The target is a hydrogenase maturation protease from Metallosphaera, possibly a single domain of it.

Target sequence: MRLIGVGNELHGDEGGRIVEDFGGLFIGPNLDAMDELMRDEDEVIVVDSAKSVRFLVLGLEEIYPGVLSYSELEEYLMRARMRGVKAKVTIVAFSRGHEGEARCFLTCLLSRRST

Starting nanobody, numbered sequentially along the chain: QVQLVESGGGSVQPGGSLRLSCVVSGYTSGVAFVGWFRQVPGKGLEWVSGINLRRNTAYYADSVKGRFTISQDNAKNTVYLQMNSLKPEDTAMYYCAAVVSSGGTGDVEAYWGKGTQVTVSS

Predicted complex (target, then binder):
């Protein structure tokens, strides 16, 4: 499982940096790196902060125009969906004030707890 | 492999205090983050607090800010949760979890303890 954070540090959009607290990789706005990071993995979690979304969890098959407010990340993910990437991609998007929900979800998703 | 053992749970009256311990063993040098979670039967898992071990930076859920303090003792491979001003709403099974990072590519893995019960009642 690979944990990737995205965001634009120059505009204070650093919410995706929470992945570093979990040993994940923050790539900032560098979506060009994403193809290589997804190529050899079974599961990839992409974490983004946003102003227009409270807290949202999507699979790659659920990315349609406008879901992530026509962001560069949305555009990238739509192209990735059309290519049919092998990895299971989960997108976690959240706004300021929802970091706690994001941390809980990430830890639960990373969990190996069996029922 | 990483193993986690919680201790320090018990019963207290409202306004009381408890200190939970999470002892981490095995491959401890790769542990990047330790978190505390709680669960009431029939409810979802709730994040309580976490600590970035390298930066020694603590994080708290709003419901526990000002009452709970997370800390670490690297010499003992132990993370503590000091719980003060306890309320009946804090009654739950408390779990610690560790996130292990294996490199600079963002690969991570989480391990969980078996939990320790905290009960706050008159």
């Amino acid at each position: 499982m690979r944990l990737i954070g995205v965001g634009n540090e120059l505009h204070g959009d650093e919410g995706g940096r929470i992945v570093e607290d979990f040993g994940g990789l923050f790539i900032g706005p560098n979506l060009d790196a994403m193809d290589e990071l997804m190529r050899d993995e079974d599961e990839v979690i992409v974490v983004d902060s946003a102003k227009s979304v409270r807290f949202l969890v999507l699979g790659l098959e659920e990315i349609y125009p406008g879901v992530l407010s026509y962001s560069e990340l949305e555009e990238y993910l739509m192209r990735a969906r059309m290519r049919g990437v092998k990895a299971k991609v989960t997108i976690v998007a959240f706004s300021r004030g929802h970091e706690g929900e994001a941390r809980c979800f990430l830890t639960c998703l990373l969990s190996r707890r069996s029922t | 492999q990483v193993q986690l053992v919680e201790s320090g749970g018990g019963s207290v009256q409202p306004g009381g205090s408890l200190r939970l311990s999470c002892v981490v063993s095995g491959y401890t040098s790769g542990v990047a983050f330790v978190g505390w979670f709680r669960q009431v039967p029939g409810k979802g898992l709730e994040w309580v607090s976490g600590i970035n071990l390298r930066r020694n930076t603590a994080y708290y859920a709003d419901s526990v800010k000002g009452r709970f303090t997370i800390s670490q003792d690297n010499a003992k491979n132990t993370v503590y949760l000091q719980m003060n001003s306890l309320k009946p709403e804090d009654t739950a099974m408390y779990y610690c979890a560790a996130v292990v990072s294996s490199g600079g590519t963002g690969d991570v893995e989480a391990y969980w303890g078996k939990g320790t019960q905290v009960t706050v009642s008159s």

The structures and binding effects described here are plausible, but all are computed rather than measured.

## Step 1: A110Y

The A110Y variant, set against the starting design as the reference, is predicted to be a weaker binder. Binder Ala110, in CDR3, rests against target Leu110 and Ser111. With tyrosine, the complex cannot be modelled reliably, perhaps because the large ring does not fit where a methyl group sits. Alanine stays.

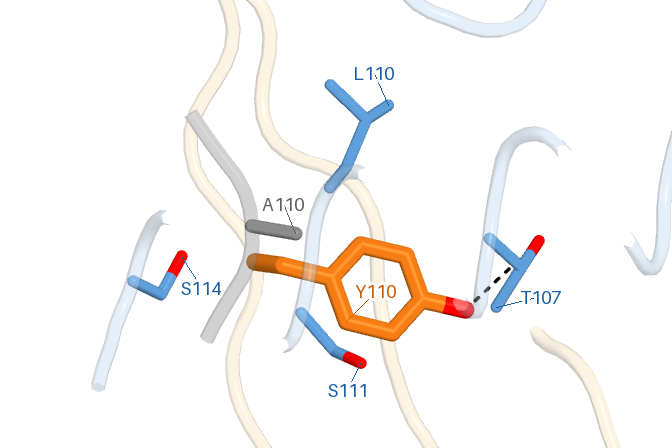
The A110Y replacement, with the old side chain in gray, the new one in orange, and target Thr107, Leu110, Ser111 and Ser114 in blue. Dashes in these pictures mark polar contacts in a single prediction; the text counts only contacts that most of the models share.

## Step 2: D107R

Were the binder to take on D107R, the predicted result would be an improvement in binding. In CDR3, Asp107 forms a salt bridge with target Arg2 but lies near the negative charge of target Glu41. Arginine reverses the arrangement, pairing with Glu41 while lying near the positive Arg2. Each residue thus meets both attraction and repulsion, and the longer arginine may simply strike the better balance. The D107R variant becomes the reference.

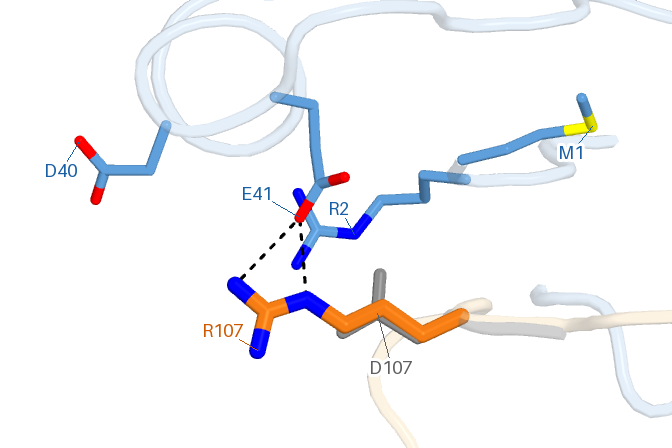
D107R beside target Met1, Arg2, Asp40 and Glu41.

## Step 3: F33D

In the F33D variant, predicted recognition of the target is far poorer than in the reference. Phe33, in CDR1, lies against target Asp21 and Phe22, whereas the variant has no dependable bound structure. Aspartate removes the ring and would bring a negative charge close to Asp21, and either change could account for the loss. Phenylalanine is retained.

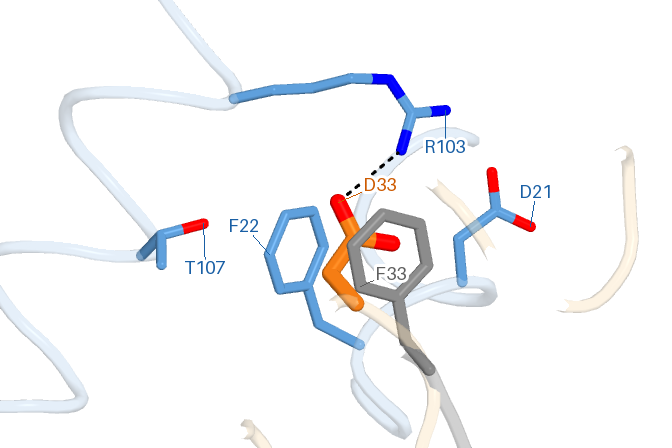
F33D with target Asp21, Phe22, Arg103 and Thr107.

## Step 4: S101L

The computed verdict on S101L is greatly reduced binding. Ser101, in CDR3, sits against target Gly23 and hydrogen-bonds to its backbone. A leucine side chain cannot make that bond and probably crowds this close approach, although the variant gives no reliable structure in which to check. The reference keeps serine.

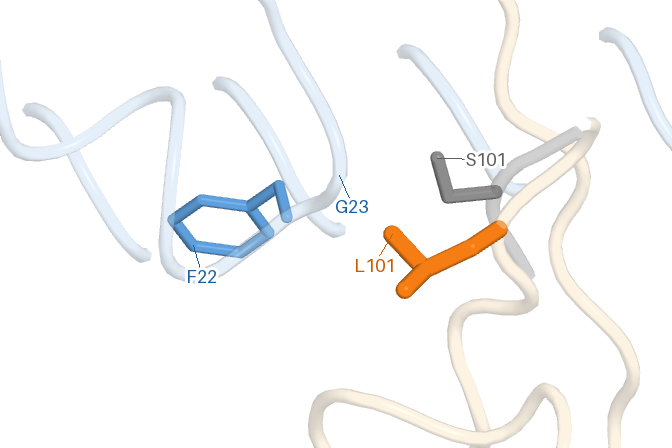
S101L next to target Phe22 and Gly23.

## Step 5: V34M

Under V34M, interaction with the target is expected to be disfavored. Neither valine nor methionine makes a lasting target contact from this CDR1 position, so the effect appears to be indirect. In the binder framework, Phe37 trades target Cys104 for Cys108, and Trp47 loses target Gly100. The longer side chain may disturb the nanobody's own packing and thereby its binding face. Valine stays.

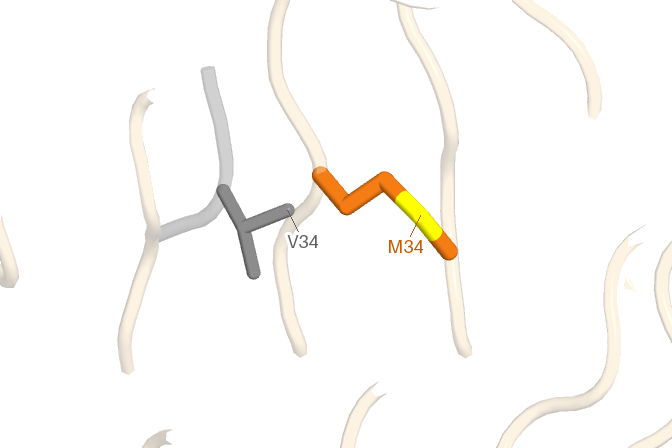
V34M, with no target residue near enough to be shown.

## Step 6: S101P

All told, the S101P variant is predicted to bind more weakly than the reference. Proline keeps this CDR3 position against target Gly23 but gives up the hydrogen bond. Binder Phe37 and Trp47 also lose target Cys104 and Gly100, respectively, and binder Trp112 loses its hydrogen bond to target Ser111. Contact with Gly23 alone seems not to substitute for the serine hydroxyl, and the replacement is dropped.

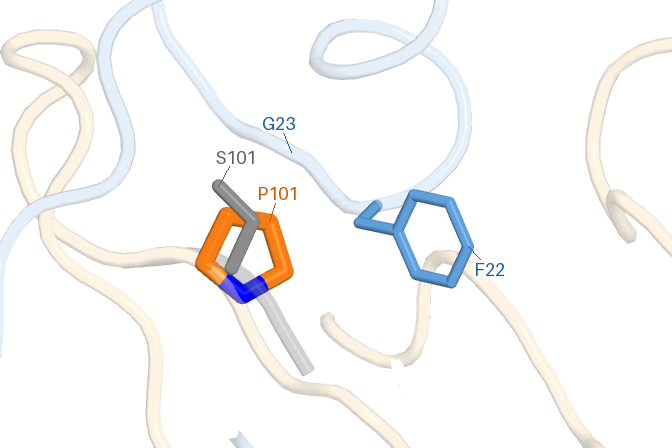
S101P beside target Phe22 and Gly23.

## Step 7: S101I

Set against the reference, the S101I variant is modelled as a much weaker binder. It cannot be placed on the target with any certainty. Like leucine, isoleucine is bulky and nonpolar, with no hydroxyl to offer the backbone of target Gly23. This suggests that both the small size and the hydrogen bond of binder Ser101 matter, and serine remains.

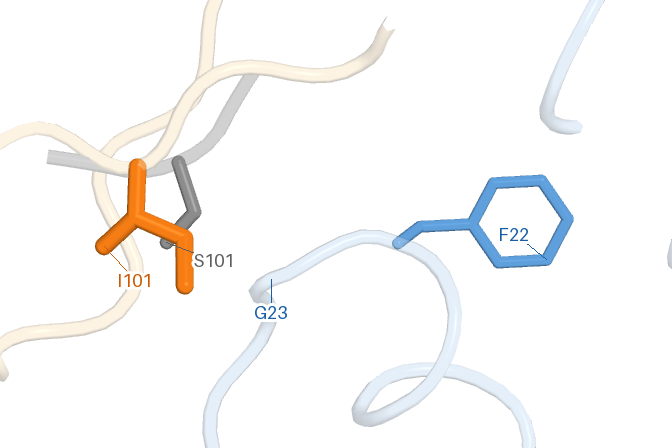
S101I with target Phe22 and Gly23.

## Step 8: F33L

With F33L, the expected result is a loss of binding strength. Leucine in CDR1 still meets target Phe22 but exchanges target Asp21 for Thr107. The framework contacts rearrange too: binder Phe37 moves from target Cys104 to Cys108 and Ser111, and binder Trp47 from target Gly100 to Thr107. Binder Val99 loses target Phe22. Hydrophobic character apparently cannot stand in for a flat ring, and the reference is unchanged.

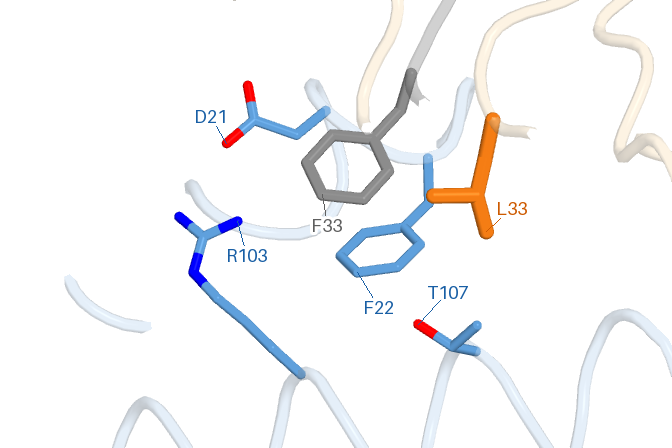
F33L among target Asp21, Phe22, Arg103 and Thr107.

## Step 9: A32P

In the A32P variant, modelled recognition of the target is poorer than in the reference. Both residues touch target Phe22 from CDR1, so the differences lie elsewhere. Binder Trp47 shifts from target Gly100 to Thr107 and binder Asn52 settles against target Asp21, while binder Phe37 and Val99 lose target Cys104 and Phe22. Proline restricts the backbone and may reshape the loop enough to unsettle these contacts. Alanine is kept.

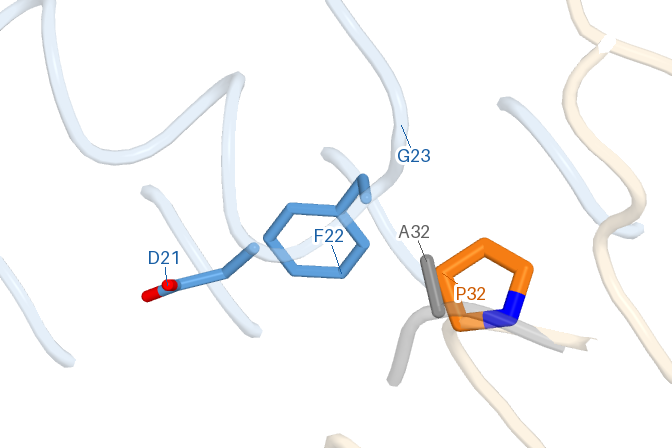
A32P near target Asp21, Phe22 and Gly23.

## Step 10: G104M

The predicted verdict on G104M is reduced binding. Glycine and methionine alike only graze target Leu25 from CDR3, so the added side chain buys little contact. Binder Arg55 gains a salt bridge with target Glu20, but binder Thr105 loses a hydrogen bond to target Arg2, and binder Phe37 parts from target Cys104. The loop may rely on the backbone freedom of glycine, which stays.

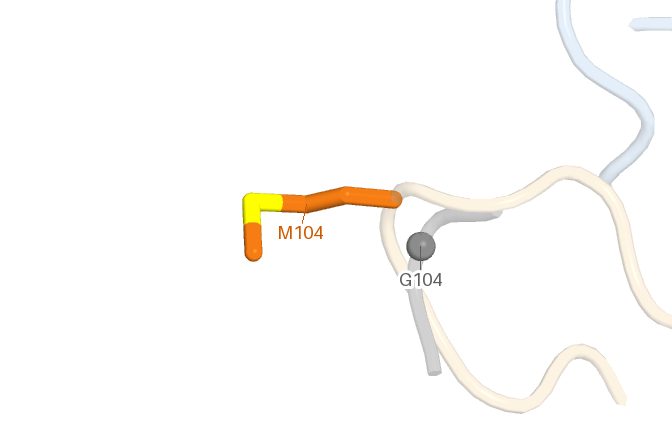
G104M, with no target residue close enough to be drawn.

## Step 11: V108P

Under V108P, interaction with the target is predicted to be strongly favored. Val108, in CDR3, makes a backbone hydrogen bond with target Met1 and contacts target Leu3, Gly23 and Leu110. Proline, which has no backbone NH, loses that bond and lies against target Phe22 and Leu110 as the binder shifts position.

Framework Leu45 now reaches target Cys104, and binder Arg107 rests on target Met1 and hydrogen-bonds to the backbone of target Leu109. In exchange, binder Phe33 loses target Phe22, binder Trp47 loses target Cys104, and binder Tyr59 loses its hydrogen bond to target Asp21. A plausible reading is that proline stiffens CDR3 in a shape that seats the whole binder better. The reference is now D107R/V108P.

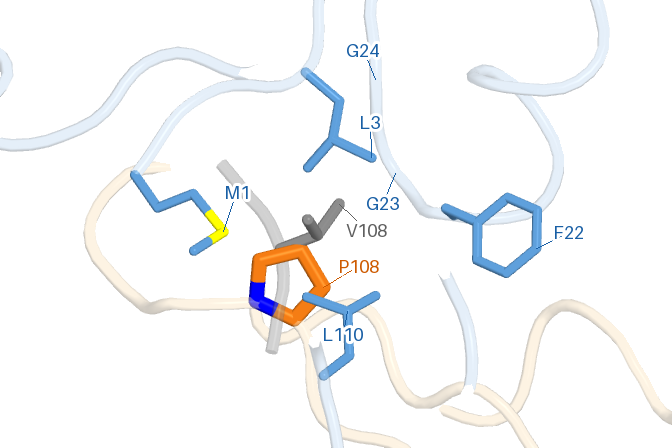
V108P with target Met1, Leu3, Phe22, Gly23 and Leu110.

## Step 12: F33I

All told, the F33I variant is computed to bind far more weakly. In the shifted reference, binder Phe33 contacts only target Asp21, yet with isoleucine no trustworthy complex emerges. A side chain that branches next to the backbone may fit poorly in a space suited to a flat ring. The replacement is not carried forward.

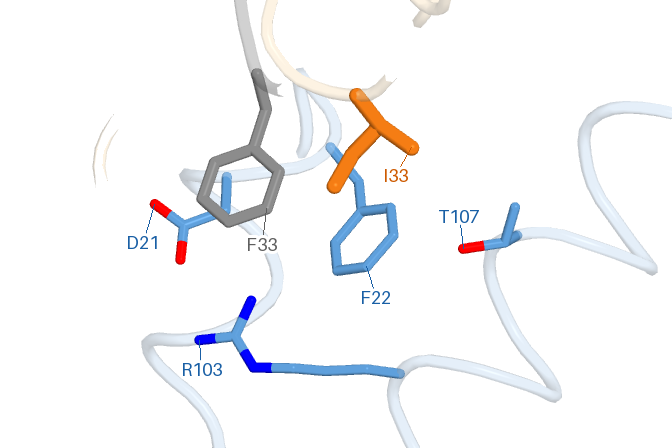
F33I beside target Asp21, Phe22, Arg103 and Thr107.

## Step 13: F33N

The F33N variant, set against the reference, is a weaker binder in the prediction. Asparagine preserves the contact with target Asp21, but CDR3 rearranges. The backbones of binder Thr105 and Gly106 hydrogen-bond to target Arg2 and Leu3, while binder Arg107 loses its bond to target Leu109 and approaches the like charge of Arg2. These resemble the contacts before V108P, so the ring may help hold the newer arrangement. The reference stands.

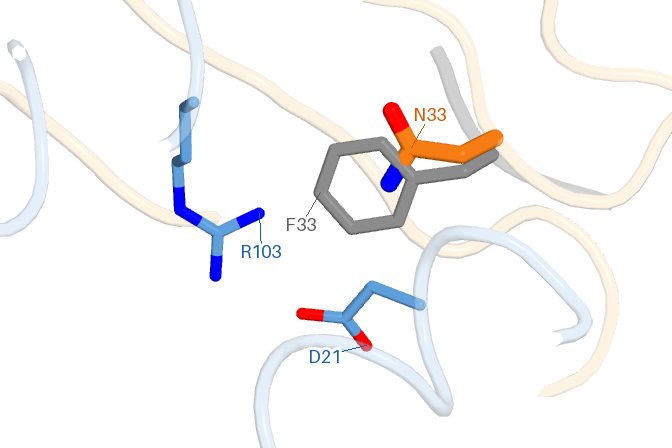
F33N with target Asp21 and Arg103.

## Step 14: V99T

Were the binder to take on V99T, a large loss of binding would be expected. Val99, in CDR3, lies against the ring of target Phe22, and the variant yields no reliable bound model. Threonine has nearly the shape of valine, with a hydroxyl in place of one methyl group. Added polarity at a hydrophobic contact is therefore the likely cause, and valine stays.

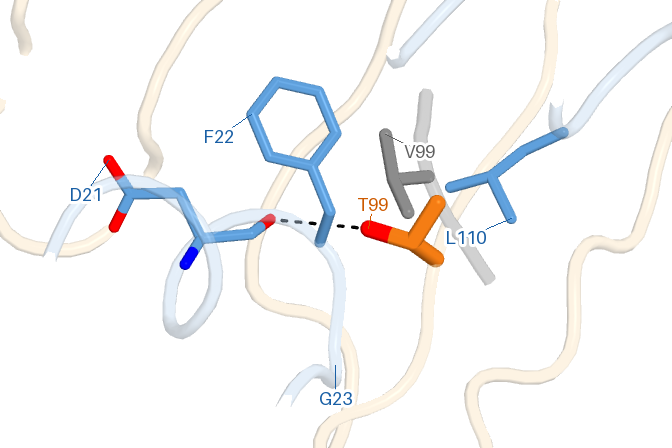
V99T near target Asp21, Phe22, Gly23 and Leu110.

## Step 15: F33H

In the F33H variant, predicted recognition of the target is about equal to that of the reference. Histidine rests against target Asp21 just as phenylalanine does. Its ring is smaller and more polar but still flat and aromatic, which suggests that shape counts for more than hydrophobicity at this CDR1 position. With no clear gain, it is not adopted.

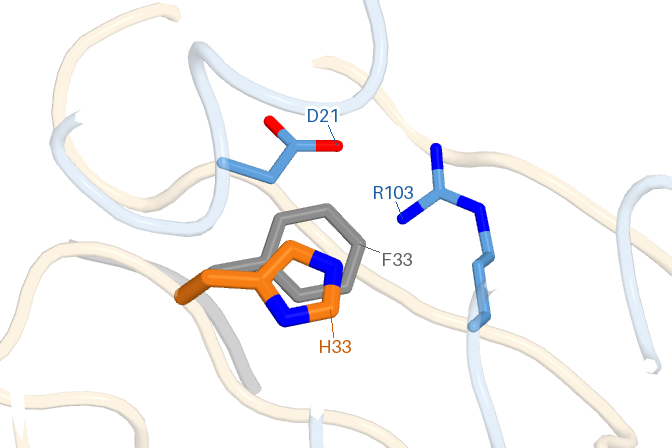
F33H next to target Asp21 and Arg103.

## Step 16: F33Y

The computed verdict on F33Y is improved binding. Tyrosine keeps the contact with target Asp21, adds contacts with target Phe22 and Arg103, and hydrogen-bonds to Arg103. In CDR2, binder Tyr59 also comes to lie against Asp21 and Arg103 and regains its hydrogen bond to Asp21. The added hydroxyl seems to supply a polar link while preserving the fit of the ring. The reference becomes F33Y/D107R/V108P.

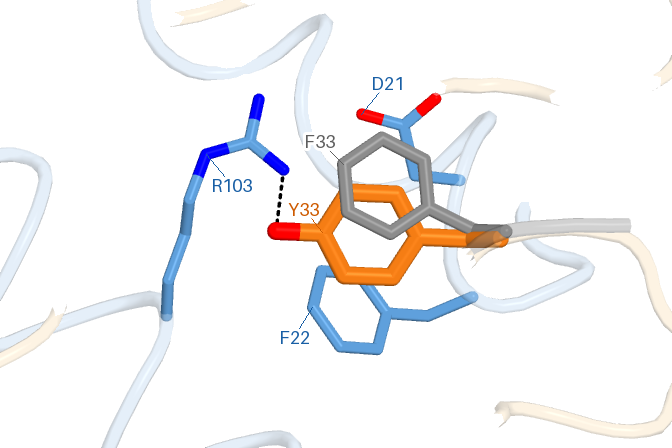
F33Y with target Asp21, Phe22 and Arg103.

## Step 17: V99N

Under V99N, interaction with the target is predicted to be disfavored. Asparagine keeps the CDR3 contact with target Phe22 and adds a hydrogen bond to the backbone of target Asp21. However, binder Tyr33 loses Phe22, and binder Tyr59 loses both its bond to Asp21 and its contact with target Arg103. The new bond apparently does not repay these losses and the cost of taking an amide out of water. Valine is retained.

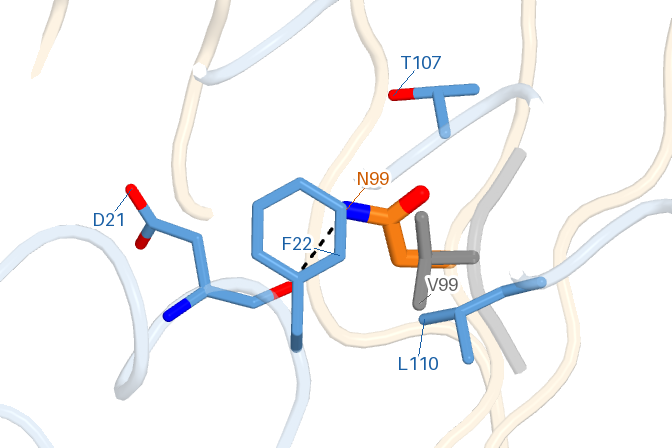
V99N among target Asp21, Phe22, Thr107 and Leu110.

## Step 18: Y59N

All told, the Y59N variant is expected to bind about as well as the reference. Tyr59, in CDR2, hydrogen-bonds to target Asp21 and lies against it and target Arg103, whereas asparagine only brushes these residues and target Glu99. Binder Tyr33 also loses target Phe22, and binder Arg55 loses its salt bridge with Asp21 and nears the like charge of target Arg17. The contacts do not explain why these losses cost so little. Tyrosine stays.

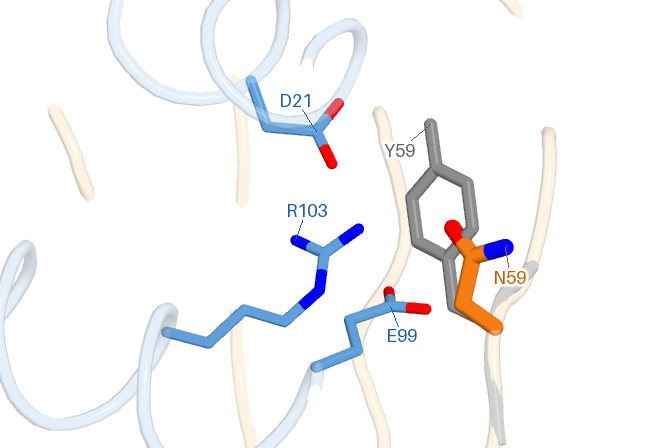
Y59N beside target Asp21, Glu99 and Arg103.

## What the target wants

The best design overall carries F33Y/D107R/V108P. It is predicted to bind far better than the starting nanobody, and its interface is modelled with confidence.

Final sequence: QVQLVESGGGSVQPGGSLRLSCVVSGYTSGVAYVGWFRQVPGKGLEWVSGINLRRNTAYYADSVKGRFTISQDNAKNTVYLQMNSLKPEDTAMYYCAAVVSSGGTGRPEAYWGKGTQVTVSS

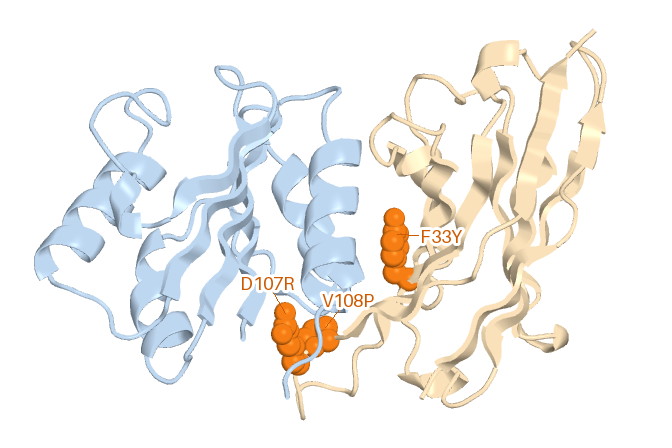
The final complex, with the target in pale blue, the binder in pale orange, and the side chains of F33Y/D107R/V108P as orange spheres.

The predictions favor a binder that covers two helical stretches of the target, Glu20 to Phe22 and Gly100 to Ser111. Target Phe22 and Leu110 call for compact, nonpolar partners in CDR3: valine at 99, proline at 108 and alanine at 110. At binder position 33 the preference is for an aromatic ring, best of all tyrosine, which also bonds to target Arg103. Arginine is preferred to aspartate at binder position 107, where it ends up against target Met1 and bonded to the backbone of target Leu109.

Framework Phe37, Leu45, Trp47 and Trp112 line the second helical stretch, and CDR2 Asn52 and Arg55 provide polar partners for the acidic patch at target Glu20 and Asp21, though none of these is tested by replacement. Binder Tyr59 makes contacts there too, but can give way to asparagine at little predicted cost.

The predictions argue against aliphatic or small polar side chains at binder position 33, polar ones at 99, and a bulky ring at 110. In the arrangement before V108P, they also disfavor nonpolar replacements for binder Ser101, proline at 32, and methionine at 34 or 104.